# Recognizing a Polar Helical Surface on a DRBM Protein

A surface rich in charged and amide side chains is a demanding one to bind. Water already solvates these groups well, so a binder must replace whatever water it displaces with suitably placed partners. The site considered here, on a DRBM domain-containing protein from Exidia glandulosa, poses this problem. Its helices, strands and loops mix basic, acidic and neutral polar residues with a few nonpolar ones.

Target sequence: MATLTTSGTDNVGCVQRLNNYYQDKRIDVTKIKYVVTSNANDSAHTATLTLENYNPVKTYTGNGASKRAAREEAAKKALTALGVSTTST

Starting sequence of the 92-residue minibinder: YLSDIDYLRILINEFLNVYQEFIDYLDDNDKDDDDTQQKKENLLTKLLTLLTKIDKTITTLTSDNTDDYYYLRQTYRKLKSQFEDVLEERLA

Here is the predicted structure of the unmutated complex.
């Protein structure tokens, strides 16, 4: 998977922005669950984000070269689905 | 100028961020080399410092009965419990 270069500096990642969204709406932030699976060489990771406060639950996946990058992609997808801007433009 | 509620919110947000970084290191760096151990210890120290600050701030707010306070206190109690479970499972 090719990694696109982001333009500009983003001081707040999507994981934190999802936490902020939950706190602003008084939703239990502990319902945000991440499970990361990694390949044998730890060179590729898949994060599965589950938003357990929804019924049925909402699930998003992200991939990355690190566990943090995978979680950030999953969180970005969740924010997009919730209608929260995820771009720095 | 920050109220104690605003400070509590800031501390809990910082705890969430540092906690996730700590979990990242536990998952990525399950080996006992010196660099991995030092980074885990730095993050652990930061988390313990945050717990102390949050506990102190909550003590100041004990008579507060706002919905914001109750939400933040409940969130903190759940996060603290999760952190203690991780310590028992991963570092014991």
């Amino acid at each position: 998977m090719a990694t696109l270069t982001t333009s500009g500096t983003d001081n707040v990642g999507c994981v934190q922005r999802l936490n902020n969204y939950y706190q602003d709406k008084r939703i239990d932030v502990t319902k945000i669950k991440y499970v990361v699976t990694s390949n044998a060489n730890d060179s590729a990771h898949t994060a599965t984000l589950t938003l357990e406060n929804y019924n049925p639950v909402k699930t998003y996946t992200g991939n990355g070269a690190s566990k943090r990058a995978a979680r950030e992609e999953a969180a970005k997808k969740a924010l997009t689905a919730l209608g929260v801007s995820t771009t720095s433009t | 100028y920050l109220s104690d509620i605003d400070y509590l919110r800031i501390l809990i947000n910082e705890f969430l961020n540092v906690y996730q970084e700590f979990i990242d290191y536990l998952d990525d760096n399950d080996k006992d080399d010196d660099d991995t151990q030092q980074k885990k210890e730095n993050l652990l120290t930061k988390l313990l410092t945050l717990l102390t600050k949050i506990d102190k701030t909550i003590t100041t707010l004990t008579s507060d009965n706002t919905d914001d306070y109750y939400y933040l206190r409940q969130t903190y109690r759940k996060l603290k419990s999760q952190f203690e479970d991780v310590l028992e499972e991963r570092l014991a």

All structures and binding effects described here are computed predictions, not measurements.

The starting design meets the target with its first and third helices. On the first, binder N13 and N17 hydrogen-bond to target Q23 and Q16, and binder D24 forms a salt bridge with target R71. On the third, binder D68 and K78 pair with target R26 and D28, while binder Y71 lies between them, against target Q23, R26 and I27. Each trial makes one or two replacements in the best design so far and is judged against it.

## Trial 1: L79W

The L79W variant is predicted to bind the target far worse. Binder L79, on the third helix, only grazes target T30, and with tryptophan there the complex can no longer be placed reliably. The light contact might suggest spare room, but a rigid indole may be too bulky for it. Leucine stays.

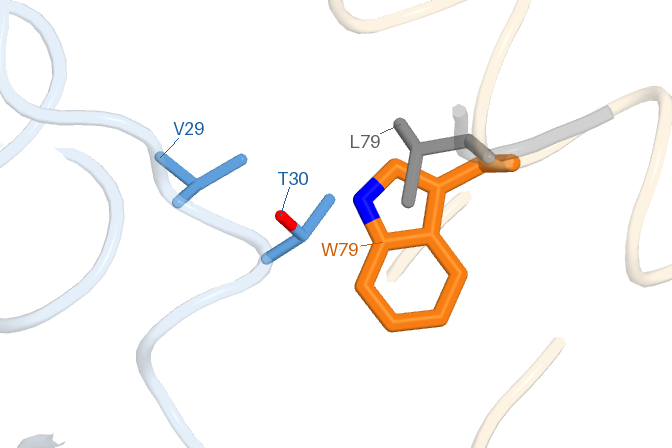
L79W beside target V29 and T30, with the old side chain in gray, the new one in orange and target residues in blue. Each close-up shows one of several predicted models, with close polar atoms joined by dashes; the text goes by what most predictions agree on, which may be fewer bonds.

## Trial 2: N17S

Predicted affinity after N17S is essentially unchanged. On the first helix, binder N17 rests against target Q16 and hydrogen-bonds to it, whereas the shorter serine hardly reaches it. That bond apparently contributes little, perhaps because water serves equally well. The replacement is not kept.

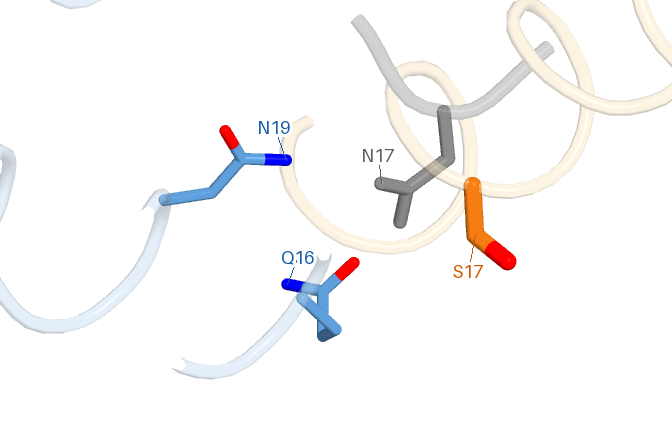
N17S with target Q16 and N19.

## Trial 3: R9K

According to the model, R9K probably raises affinity. Both side chains are positive, and both merely brush target Q23 from the first helix. Elsewhere, binder D67 comes into contact with target R26, but the local contacts offer no clear explanation for the gain. K9 is carried forward.

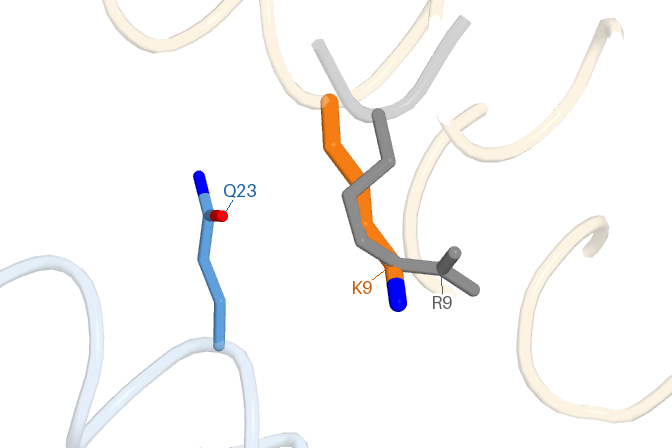
R9K with target Q23.

## Trial 4: K78Y

The K78Y variant should bind much less tightly than the best design so far. Binder K78, on the third helix, lies against target D28 and forms a salt bridge with it. With tyrosine, no dependable binding arrangement emerges. Losing the complementary charge is a likely cause, although the ring's bulk may also interfere. Lysine is retained.

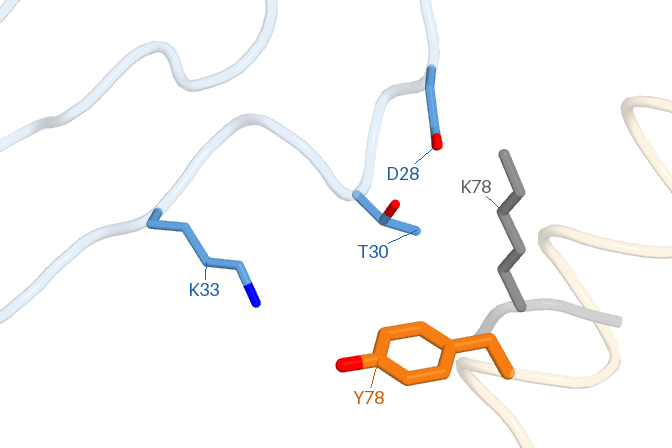
K78Y with target D28, T30 and K33.

## Trial 5: Q20H

Q20H rates as neutral for predicted binding. Binder Q20, on the first helix, contacts target R71, while histidine settles against target Y34 instead. Binder N13 also loses its hydrogen bond to target Q23. The new ring contact may simply offset these losses, and the replacement is set aside.

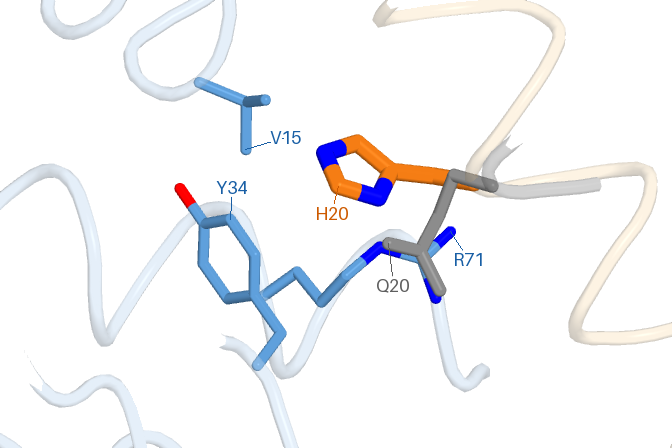
Q20H with target V15, Y34 and R71.

## Trial 6: N17D and Q20H

The variant combining N17D and Q20H is predicted to bind better. Binder N17 only skims target Q16 in the best design so far, but aspartate forms a salt bridge with target R68. Binder H20 now touches target Y34 as well as R71, the partner of the former glutamine.

Since Q20H alone is neutral, the acid facing this basic patch probably matters, although it may need the histidine beside it. Both replacements are carried forward.

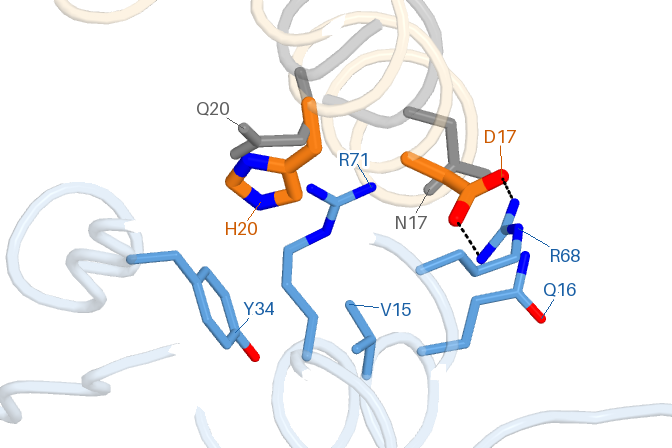
N17D and Q20H with target V15, Q16, Y34, R68 and R71.

## Trial 7: Y71D

Computed affinity after Y71D falls sharply. Binder Y71, on the third helix, fits against target Q23, R26 and I27 and hydrogen-bonds to the I27 backbone. Aspartate leaves the binder without a credible docked position. Although an acid might seem suited to the nearby arginine, it probably cannot supply the tyrosine's broad surface or reach. Tyrosine stays.

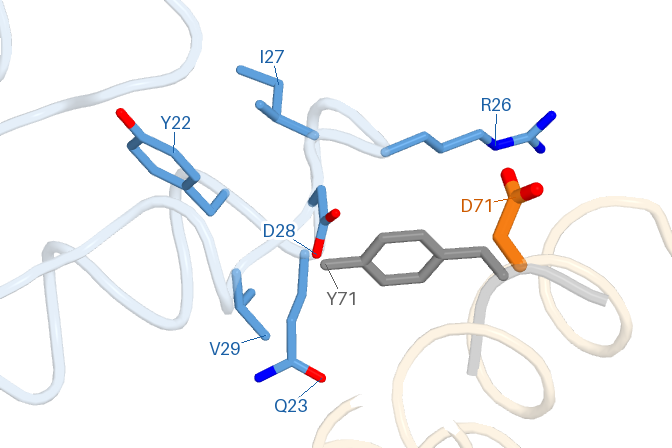
Y71D with target Y22, Q23, R26, I27, D28 and V29.

## Trial 8: D68E

D68E probably lowers affinity greatly, by the model's account. Binder D68, on the third helix, forms a salt bridge with target R26. Glutamate still touches that arginine but loses the bridge, and binder D67 loses contact with it too. The charge is the same, so the extra methylene presumably puts the carboxylate out of position. Aspartate is retained.

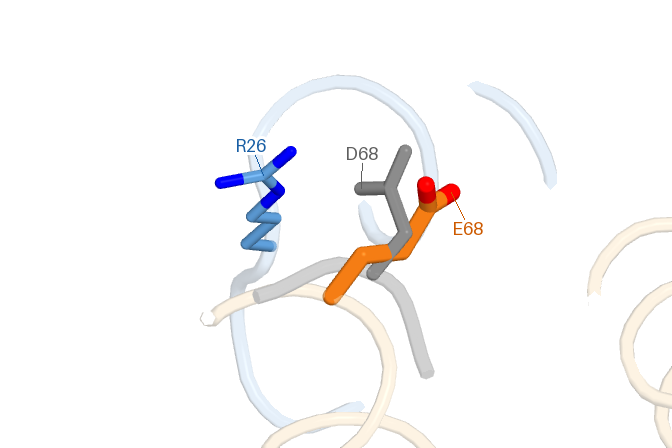
D68E with target R26.

## Trial 9: L72Y

The L72Y variant should bind much more tightly than the best design so far. Binder L72, on the third helix, makes only glancing contact with target Q23, whereas tyrosine hydrogen-bonds to it. Binder K9 also gains contact with target N20, while binder L16 draws away from target N19 and V29, and binder D67 from target R26.

Giving the glutamine's amide a polar partner plausibly accounts for the gain, though the wider rearrangement may contribute. Y72 is carried forward.

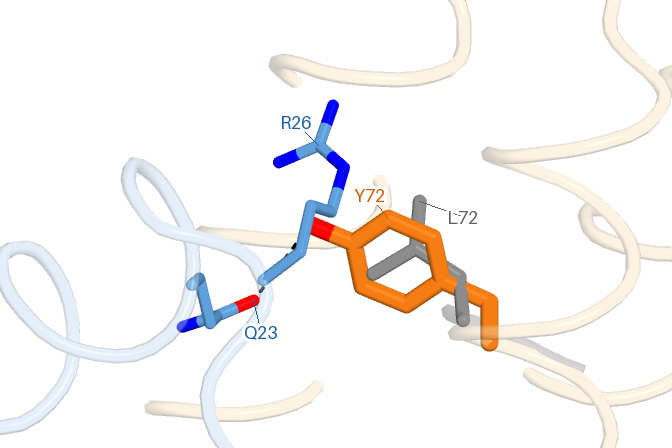
L72Y with target Q23 and R26.

## Trial 10: D17W

D17W comes out neutral for predicted binding. The salt bridge from binder D17 to target R68 gives way to tryptophan lying against the same arginine, and binder K9 loses contact with target N20. Aromatic rings can interact favorably with guanidinium groups, so this may be another way to engage R68. With no gain, aspartate stays.

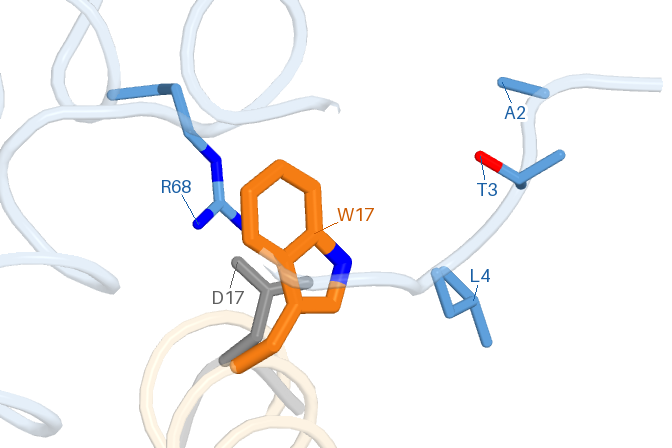
D17W with target A2, T3, L4 and R68.

## Trial 11: L8H and L79Q

With L8H and L79Q together, the modelled interface binds far worse. Binder L8, on the first helix, lightly touches target Q23, but histidine has no persistent partner. Binder L79 now rests on target T30, whereas glutamine only brushes V29 and T30. Binder L16 and Q82 gain contacts with target N19 and T30, respectively, and binder K9 loses target N20.

Both replacements exchange leucine for a polar group, which could weaken the interface or the binder's own packing. Their effects cannot be separated, and neither is kept.

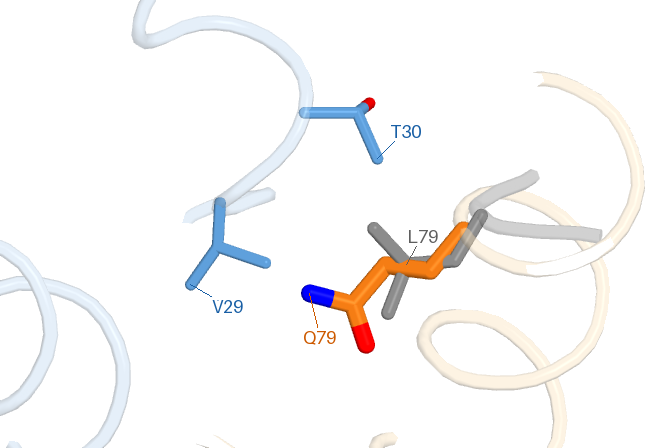
L79Q with target V29 and T30.

## Trial 12: E21T

Expected affinity after E21T is about the same. Neither glutamate nor threonine at this position on the binder's first helix makes lasting contact with the target, which is consistent with the charge being dispensable. The design keeps E21.

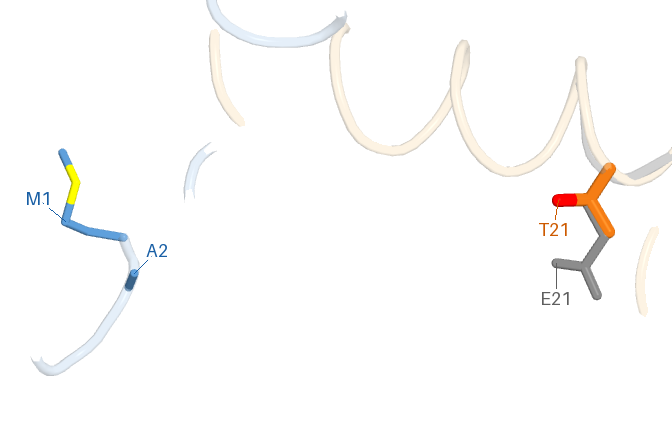
E21T with target M1 and A2.

## Trial 13: K9E and Y71E

The model indicates that K9E with Y71E probably lowers affinity severely. Binder K9 touches target N20 and Q23 and by now forms a salt bridge with target D24. Glutamate keeps the Q23 contact but brings a like charge close to D24. At binder position 71, glutamate touches only target R26, giving up Q23 and I27, including the backbone hydrogen bond. The bridge from binder D68 to target R26 and the bond from binder Y72 to target Q23 also disappear.

Repulsion and loss of the ring could both contribute, and the result with Y71D suggests that the latter might suffice. Neither replacement is kept.

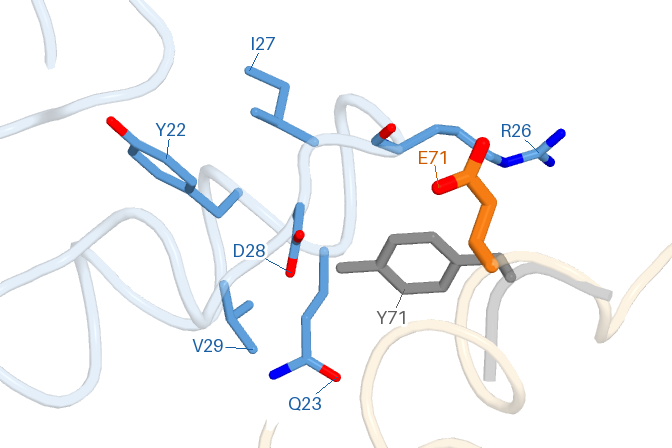
Y71E with target Y22, Q23, R26, I27, D28 and V29.

## Trial 14: L16Y and D28A

The variant with L16Y and D28A should bind about as well as the best design so far. On the first helix, binder L16 just reaches target N19 and V29, while tyrosine sits more fully against V29. Alanine removes the salt bridge between binder D28 and target K67. A gain and a loss may cancel, or both may be minor. Neither replacement is adopted.

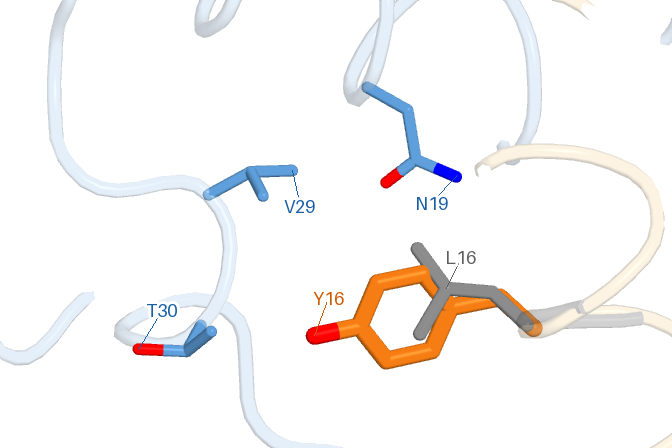
L16Y with target N19, V29 and T30.

## Trial 15: N13L

N13L counts as a loss for predicted binding. Binder N13, on the first helix, now touches target Q16 and hydrogen-bonds to target N19 and N20. Leucine contacts the same residues but cannot form those bonds, probably leaving their amides poorly satisfied. Binder K9 also loses target N20, and new contacts from binder L16 to target N19 and binder Q82 to target T30 do not compensate. Asparagine stays.

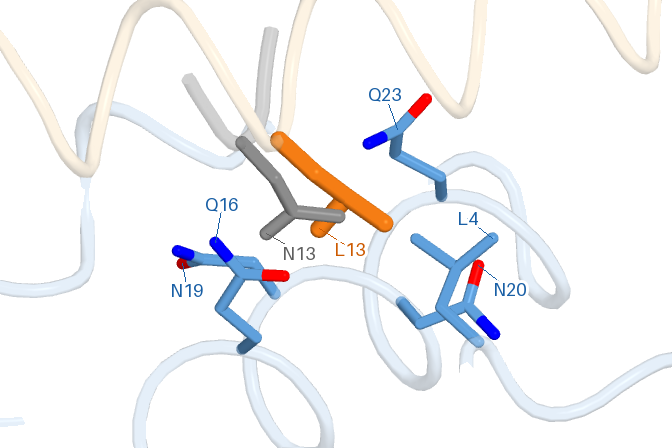
N13L with target Q16, N19, N20 and Q23.

## Trial 16: Y1S

The Y1S variant is predicted to bind better. Position 1 lies in the loop at the binder's amino terminus, where neither side chain keeps contact with the target. The interface contacts therefore do not explain the improvement. S1 is carried forward.

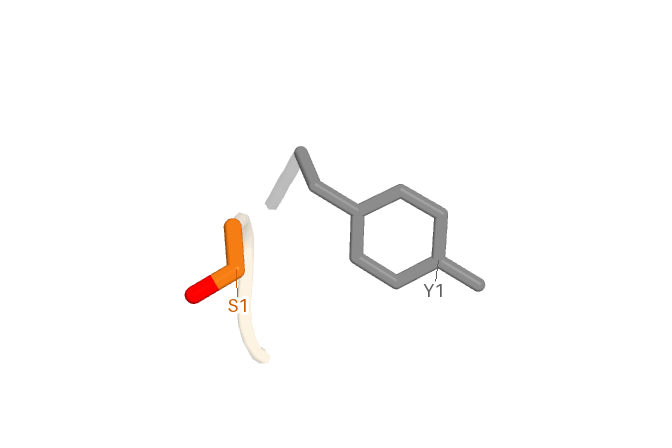
Y1S, with no target residue close enough to be drawn.

## Trial 17: I58K

Predicted affinity after I58K is effectively unchanged. The position lies on the binder's second helix, and neither isoleucine nor lysine engages the target, so the added charge has no evident partner there. Isoleucine is retained.

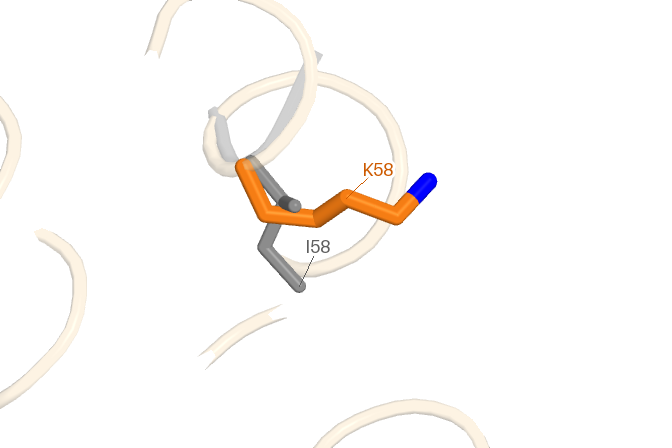
I58K, with no target residue close enough to be drawn.

## What the target asks of a binder

The best design overall carries Y1S, R9K, N17D, Q20H and L72Y. Its interface is modelled with confidence, and it is predicted to bind far better than the starting design.

Final sequence: SLSDIDYLKILINEFLDVYHEFIDYLDDNDKDDDDTQQKKENLLTKLLTLLTKIDKTITTLTSDNTDDYYYYRQTYRKLKSQFEDVLEERLA

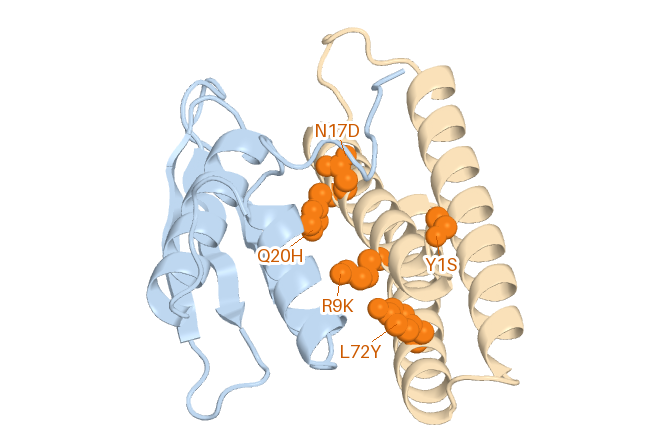
The final complex, with the target in pale blue, the binder in pale orange and side chains that differ from the start as orange spheres.

On the binder's third helix, the predictions favor tyrosine at 71, covering target Q23, R26 and I27, and tyrosine at 72, hydrogen-bonding to target Q23. Around these they favor a short acid at 68 for target R26, lysine at 78 for target D28, and leucine at 79 against target T30.

On the first helix, they favor lysine at 9 near target D24 and a hydrogen-bonding amide at 13 for target N19 and N20. Position 17 does well engaging target R68, through either aspartate or tryptophan, alongside histidine at 20 against target Y34 and R71. Binder D24 and D28 add salt bridges to target R71 and K67, although the first is untested and the second can be traded away alongside L16Y.

The predictions argue against an acid at binder position 71, a longer acid at 68, tyrosine at 78, tryptophan at 79 and leucine at 13. An acid at 9 and polar residues at 8 and 79 are also suspect, though each is tried only in a pair. Overall, they favor side chains that match their polar partners in reach and shape as well as in charge.